# Mutations in a minibinder against a PAAR domain-containing protein

The target was a PAAR domain-containing protein from a Verrucomicrobiaceae bacterium, possibly just one domain of it.

Target sequence: MPSFKITRVGDNLSHGAVVITGESIRKVEGKKVARRGDLISCPLHGVQPIISTISTPVKTTGPQTSHIASTAACGAILITGSDLTKLDK

Starting binder sequence: SNHMSEEERRMAVNKMMVKIFLKYVSPDDDDANVREAAPILNEIFEAIIAGDRKGAERALERRAKHVKNPKDREEMVAEYKKVIDKFIPQ

In silico complex, binder last:
Amino acid sequence: MPSFKITRVGDNLSHGAVVITGESIRKVEGKKVARRGDLISCPLHGVQPIISTISTPVKTTGPQTSHIASTAACGAILITGSDLTKLDK
Amino acid sequence: SNHMSEEERRMAVNKMMVKIFLKYVSPDDDDANVREAAPILNEIFEAIIAGDRKGAERALERRAKHVKNPKDREEMVAEYKKVIDKFIPQ
């Protein structure tokens, strides 16, 4: 199964949106890691939460880390992320 | 290009405002402080898009109250005012 790049504060989504919140403790390349429930600023739809992630439920029951292809409530899709840190299949 | 489309204008404004927002949120507090400030960012953004200078300035005053360090507050306000001036013509 493919691995998915972890997304952080400052990563881009479709719609021209940008991630603006993340967890305080875990950082990847100096940027707070984003999760389901974190906020993005969408120029078309305003501030929106990340509502879905594409992670394998079989492998994880912890907090849902967002990744490329995660979706915000307005339909924006995460398109950039860490080249170095990825979620397992 | 003859004119910036509404979408292009929204994207340009959002890019500049998010950069300022992330620069001036508290590094020590996690989600709570940022989550309280995020709706105010959206209010400033929509006021700029609407050409509502007074609405943008009122929302900026509320955002400024969230920044306790006086130097950071003054710098942040100045940065947001430049965005307001850039996108709301006199």

All structures and effects on binding described here were computed, and none was measured in an experiment.

## L22A, D30H, D31Q

The design with L22A, D30H and D31Q was a poorer predicted binder than the start. Binder Leu22 had packed against target Val9 and Ile20, Asp31 had formed a salt bridge with target Arg35, and Asp30 had only grazed target Ser24. The variant could not be placed reliably, perhaps because it gave up both hydrophobic bulk and a charge pair.

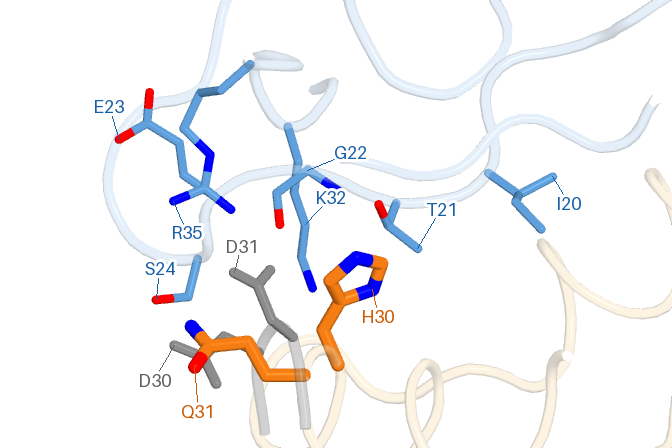
D31Q and D30H overlaid on the earlier pose near target Ser24 and Arg35, with old side chains gray, new ones orange and target residues blue. Dashes in these pictures mark polar contacts in a single prediction; only those that persist from model to model count as bonds in the text.

## N14I, N42L, F45V

Predicted binding was reduced by N14I, N42L and F45V. Binder Asn14 had hydrogen-bonded to the side chain and backbone of target Ser41, which isoleucine's side chain cannot do. Binder Asn42 had rested on target Val47, and Phe45 on target Pro43. No dependable model emerged to show the replacements' contacts.

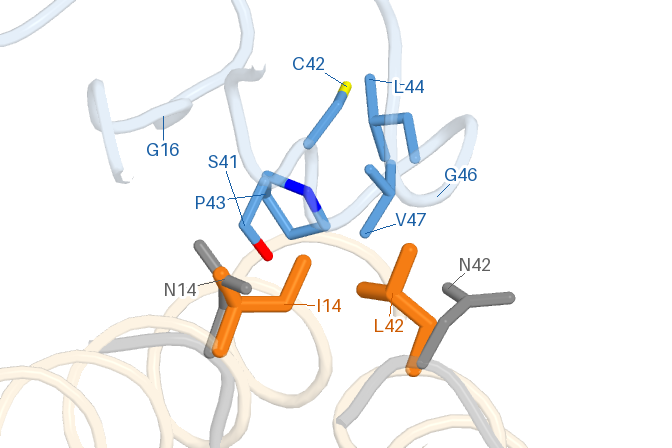
N14I and N42L overlaid on the earlier pose beside target Ser41, Pro43 and Val47.

## M11D, N14G, R35L, L41W

Together, M11D, N14G, R35L and L41W were computed to be unfavorable. Binder Met11 had covered target Gly16 and Pro43, an unpromising place for a charge. The mutations also removed the Asn14 hydrogen bonds and binder Arg35's salt bridge to target Asp38, while enlarging the lightly engaged Leu41. Any of these could have contributed, and the binding mode was left uncertain.

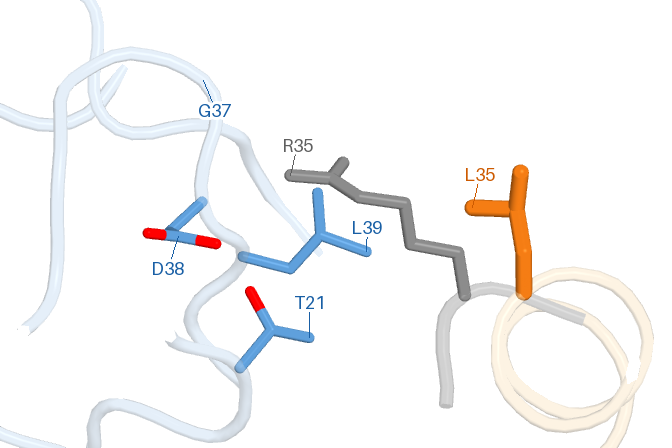
R35L overlaid on the earlier pose near target Gly37, Asp38 and Leu39.

## R10M, M11T, N14M, L22V

R10M, M11T, N14M and L22V gave a poorer predicted binder, without a trustworthy pose. Binder Arg10 had hydrogen-bonded to the backbone of target Pro43. Methionine could not reproduce that bond or those of Asn14, and the shorter side chains at 11 and 22 may have loosened the first helix's packing.

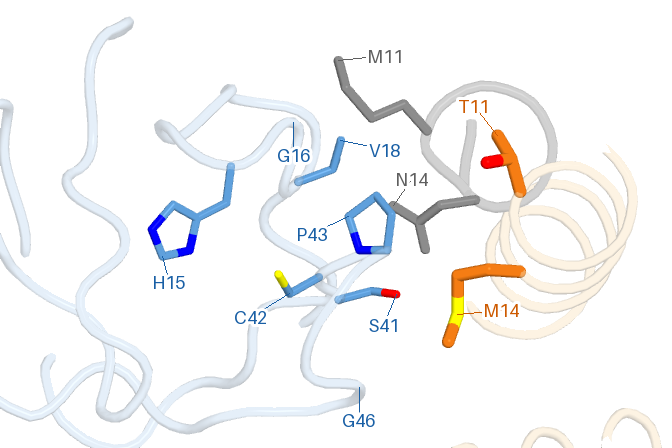
N14M and M11T near target Gly16, Ser41 and Pro43.

## N14E, A38E, F45Y

With N14E, A38E and F45Y, predicted binding was reduced and the complex was not modelled convincingly. Binder Ala38 had lightly touched target Ile20, Leu39 and Val47, a nonpolar setting that probably suits glutamate poorly. Glutamate at 14 also lacked asparagine's hydrogen-bond donor, and tyrosine added a hydroxyl to the ring that had met target Pro43.

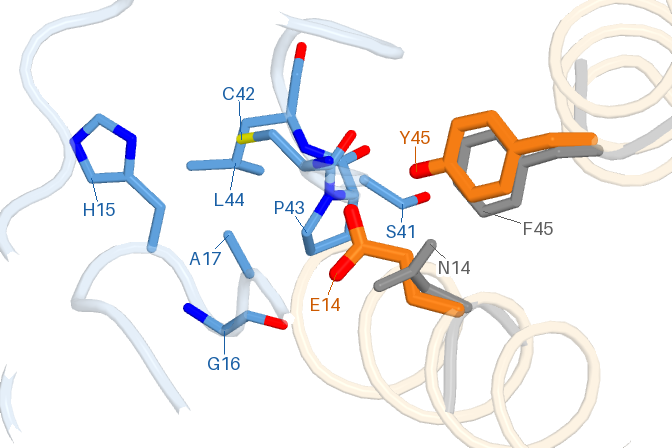
N14E and F45Y overlaid on the earlier pose around target Ser41 and Pro43.

## N14L, V18M, L22F, V34Q

The combination of N14L, V18M, L22F and V34Q was computed to be unfavorable. Binder Val18 and Leu22 had both packed on target Ile20, and binder Val34 on target Thr21. Larger residues may have crowded this surface, but the Asn14 hydrogen bonds were removed too, and the uncertain pose could not separate these explanations.

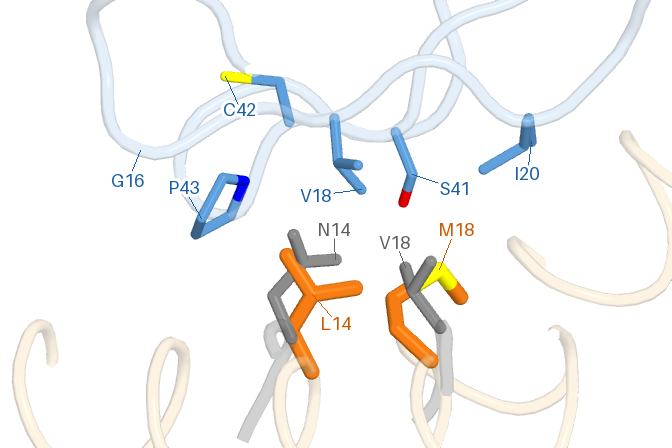
N14L and V18M beside target Val18, Ile20 and Ser41.

## V18A

V18A alone reduced predicted binding and left no reliable placement. Binder Val18 had packed against target Val18 and Ile20, both on strand or adjoining loop. Alanine has two fewer carbons and probably could not fill that space. As the only change, it showed that the prediction depended on this position.

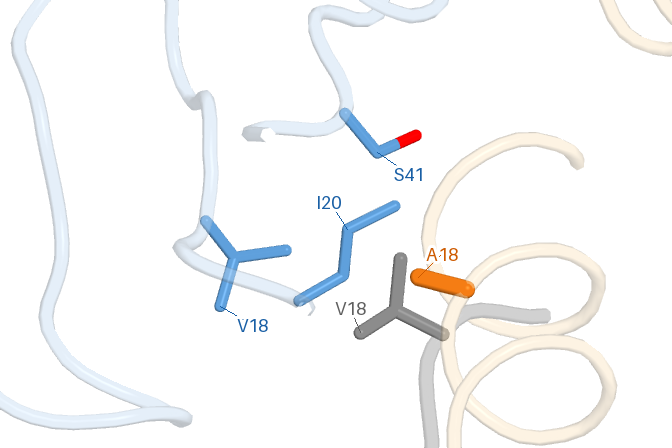
V18A opposite target Val18 and Ile20.

## R10W, M11L, D30S

The design carrying R10W, M11L and D30S was a poorer predicted binder. Binder Arg10 and Met11 had both lain against target Pro43, whereas Asp30 had made little contact. A rigid ring and a branched side chain may have fitted less well than the flexible originals, though the model was too uncertain to tell.

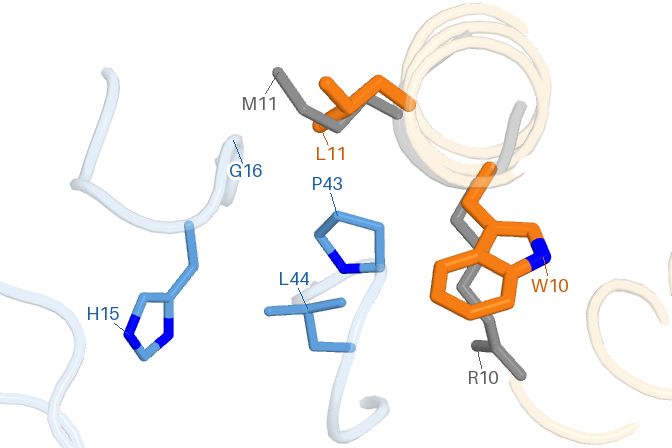
M11L and R10W near target Gly16, Pro43 and Leu44.

## E7Q, N14G, L22M, D30E

Predicted binding fell with E7Q, N14G, L22M and D30E, and the binder's position was unresolved. Binder Glu7 and Asp30 had merely brushed target Leu44 and Ser24, respectively. Losing the Asn14 side chain was a likelier cause, especially as glycine also destabilizes helices, but methionine might have fitted target Val9 and Ile20 less well than leucine.

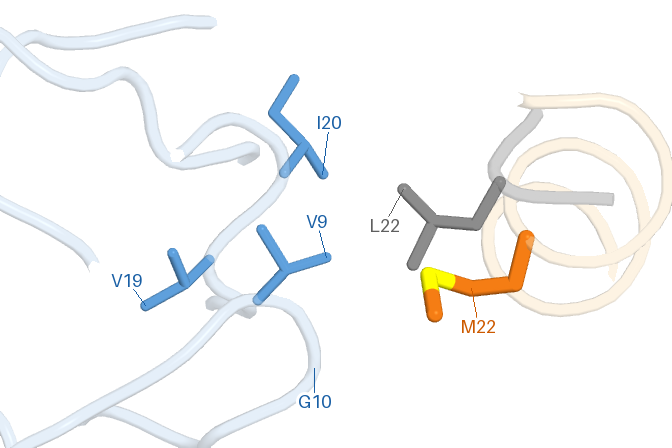
L22M overlaid on the earlier pose beside target Val9 and Ile20.

## L41K

L41K improved predicted binding over the start. Binder Leu41, in the second helix, had made only glancing contact with target Ile20 and Ser41. Lysine formed a hydrogen bond with target Ser41, suggesting that a long side chain with a polar tip suited this spot. This became the best design so far.

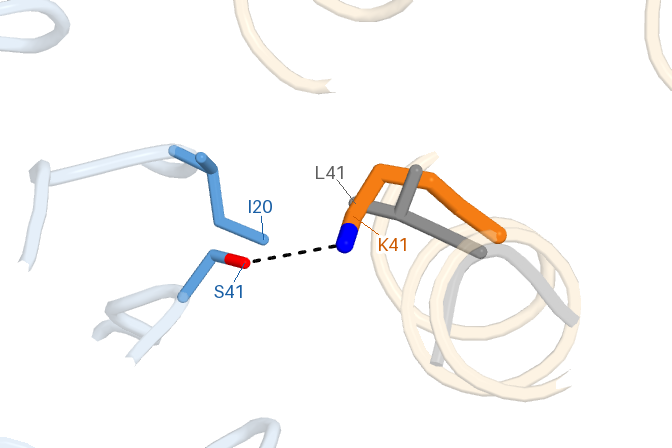
L41K beside target Ile20 and Ser41.

## S26A, R35H, P39F

Adding S26A, R35H and P39F to the L41K design improved predicted binding again, and all three were kept. Binder Arg35 had bonded to target Asp38 and the Gly37 backbone, but had also sat near the like-charged target Arg35. Histidine gave up those interactions, kept contact with target Leu39 and packed on target Thr21.

Binder Pro39 had scarcely reached target Val47, whereas phenylalanine covered both Leu39 and Val47. Binder Ala26, like the serine before it, just grazed target Lys32. Elsewhere, binder Val34 picked up packing on target Thr21, and Asn42 on target Gly46. Better nonpolar coverage and less repulsion plausibly helped, although no mutation was isolated.

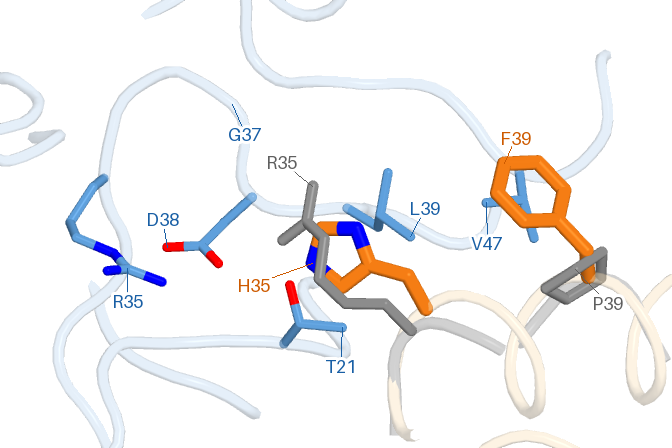
R35H and P39F near target Thr21, Arg35, Leu39 and Val47.

## N14T, L22R, D31E, F39I

N14T, L22R, D31E and F39I made a far poorer predicted binder than the best design so far, with no credible pose. Arginine brought a charge to the site facing target Val9 and Ile20, and isoleucine removed the ring covering target Leu39 and Val47. Threonine may not have reached target Ser41 as Asn14 had, while glutamate retained the charge that had paired with target Arg35.

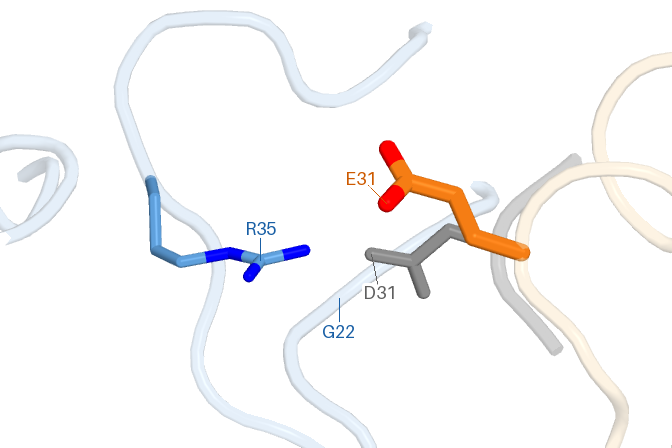
D31E overlaid on the earlier pose near target Gly22 and Arg35.

## F21L, L22E, F45A

Predicted binding was greatly reduced by F21L, L22E and F45A. Binder Phe21 and Leu22 had shared target Ile20, and Phe45 had packed on target Pro43. Removing two aromatic rings and putting a carboxylate against nonpolar residues probably undermined both patches, though the variant's contacts could not be established.

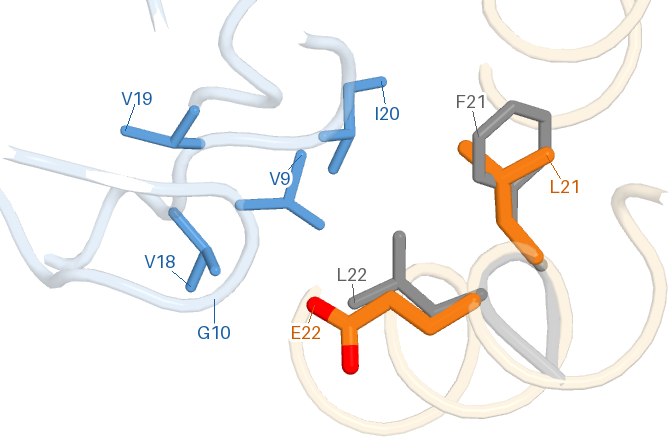
L22E and F21L overlaid on the earlier pose beside target Val9 and Ile20.

## R10G, K41R, F45L

R10G, K41R and F45L were computed to be strongly unfavorable, leaving the docking in doubt. Glycine removed binder Arg10's hydrogen bond and packing at target Pro43, and leucine shrank another contact with that proline. Arginine at 41 could in principle still bond to target Ser41, so the result did not show that lysine was essential.

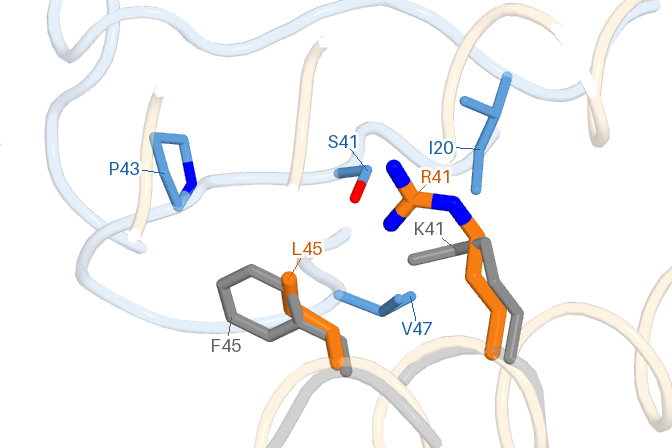
K41R and F45L overlaid on the earlier pose near target Ser41 and Pro43.

## E74K

E74K left predicted binding essentially unchanged and was not kept. Neither glutamate nor lysine at this position in the binder's fourth helix made steady contact with the target, which probably explains why reversing the charge mattered so little.

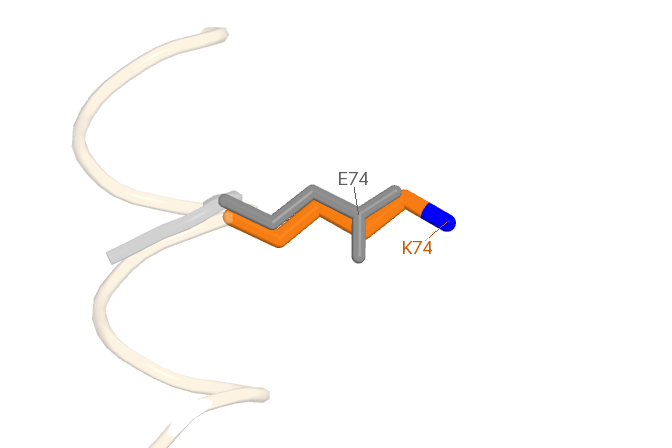
E74K, with no target residue close enough to be drawn.

## E7K, D28S, N42Q, K86L

The design with E7K, D28S, N42Q and K86L was a better predicted binder than the best design so far, and replaced it. Binder Gln42 kept asparagine's packing on target Gly46 and Val47 and added a hydrogen bond to the Val47 backbone, perhaps through its longer reach. Binder Lys7 lay on target Leu44 as glutamate had, and position 86 remained out of steady contact.

Binder Asp28 had lacked a steady partner, but the backbone of Ser28 bonded to target Lys32, as did that of Ala26. The binder's Asp29 backbone also bonded to target Ser24. Meanwhile, binder Leu22 traded target Val9 for Gly10, and Asp31 lost its salt bridge to target Arg35. The new hydrogen bonds may have outweighed that loss, but no single mutation could be credited.

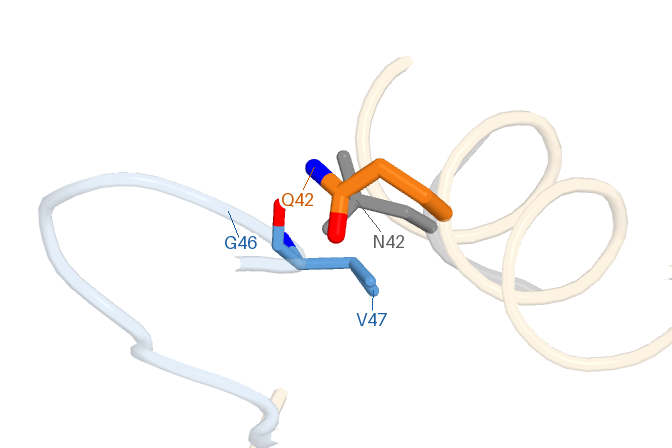
N42Q against target Gly46 and Val47.

## The final design

The best design overall carried E7K, S26A, D28S, R35H, P39F, L41K, N42Q and K86L. It was a far better predicted binder than the start, and its interface was modelled with confidence.

Final binder sequence: SNHMSEKERRMAVNKMMVKIFLKYVAPSDDDANVHEAAFIKQEIFEAIIAGDRKGAERALERRAKHVKNPKDREEMVAEYKKVIDLFIPQ

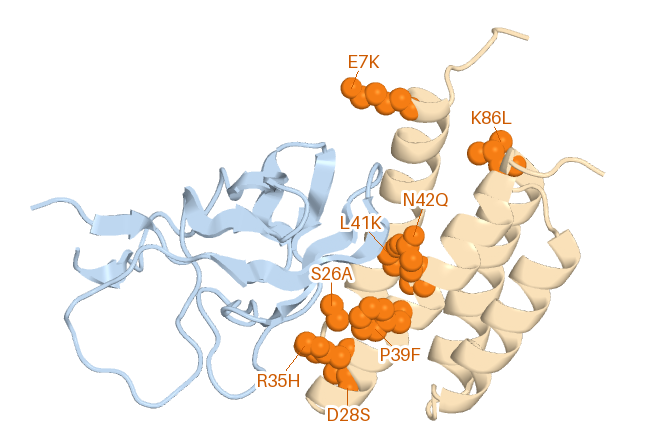
The final complex, with the target pale blue, the binder pale orange and side chains that differ from the start as orange spheres.

## What the target wants from a binder

The predictions favored nonpolar packing on two target patches. Binder Val18, Phe21 and Leu22 covered the one around Ile20, while the rings of His35 and Phe39 covered the one formed by Leu39 and Val47. Binder Met11 added packing on target Pro43.

Hydrogen-bonding side chains were favored alongside these patches: binder Asn14 and Lys41 for target Ser41, Arg10 for the target Pro43 backbone, and Gln42 for the target Val47 backbone. The binder's loop at 26 to 29 offered backbone bonds to target Lys32 and Ser24, supported by acidic side chains, with Asp29 pairing with target Lys27 and Asp31 with target Lys32.

The predictions argued against shrinking binder Val18 and, less directly, against charges at 11, 22 or 38. Every design that replaced Arg10, Asn14, Leu22 or Phe45 was a poorer predicted binder, but each carried other mutations too. The firmest single-position lessons were therefore to keep valine rather than alanine at 18 and to prefer lysine to leucine at 41.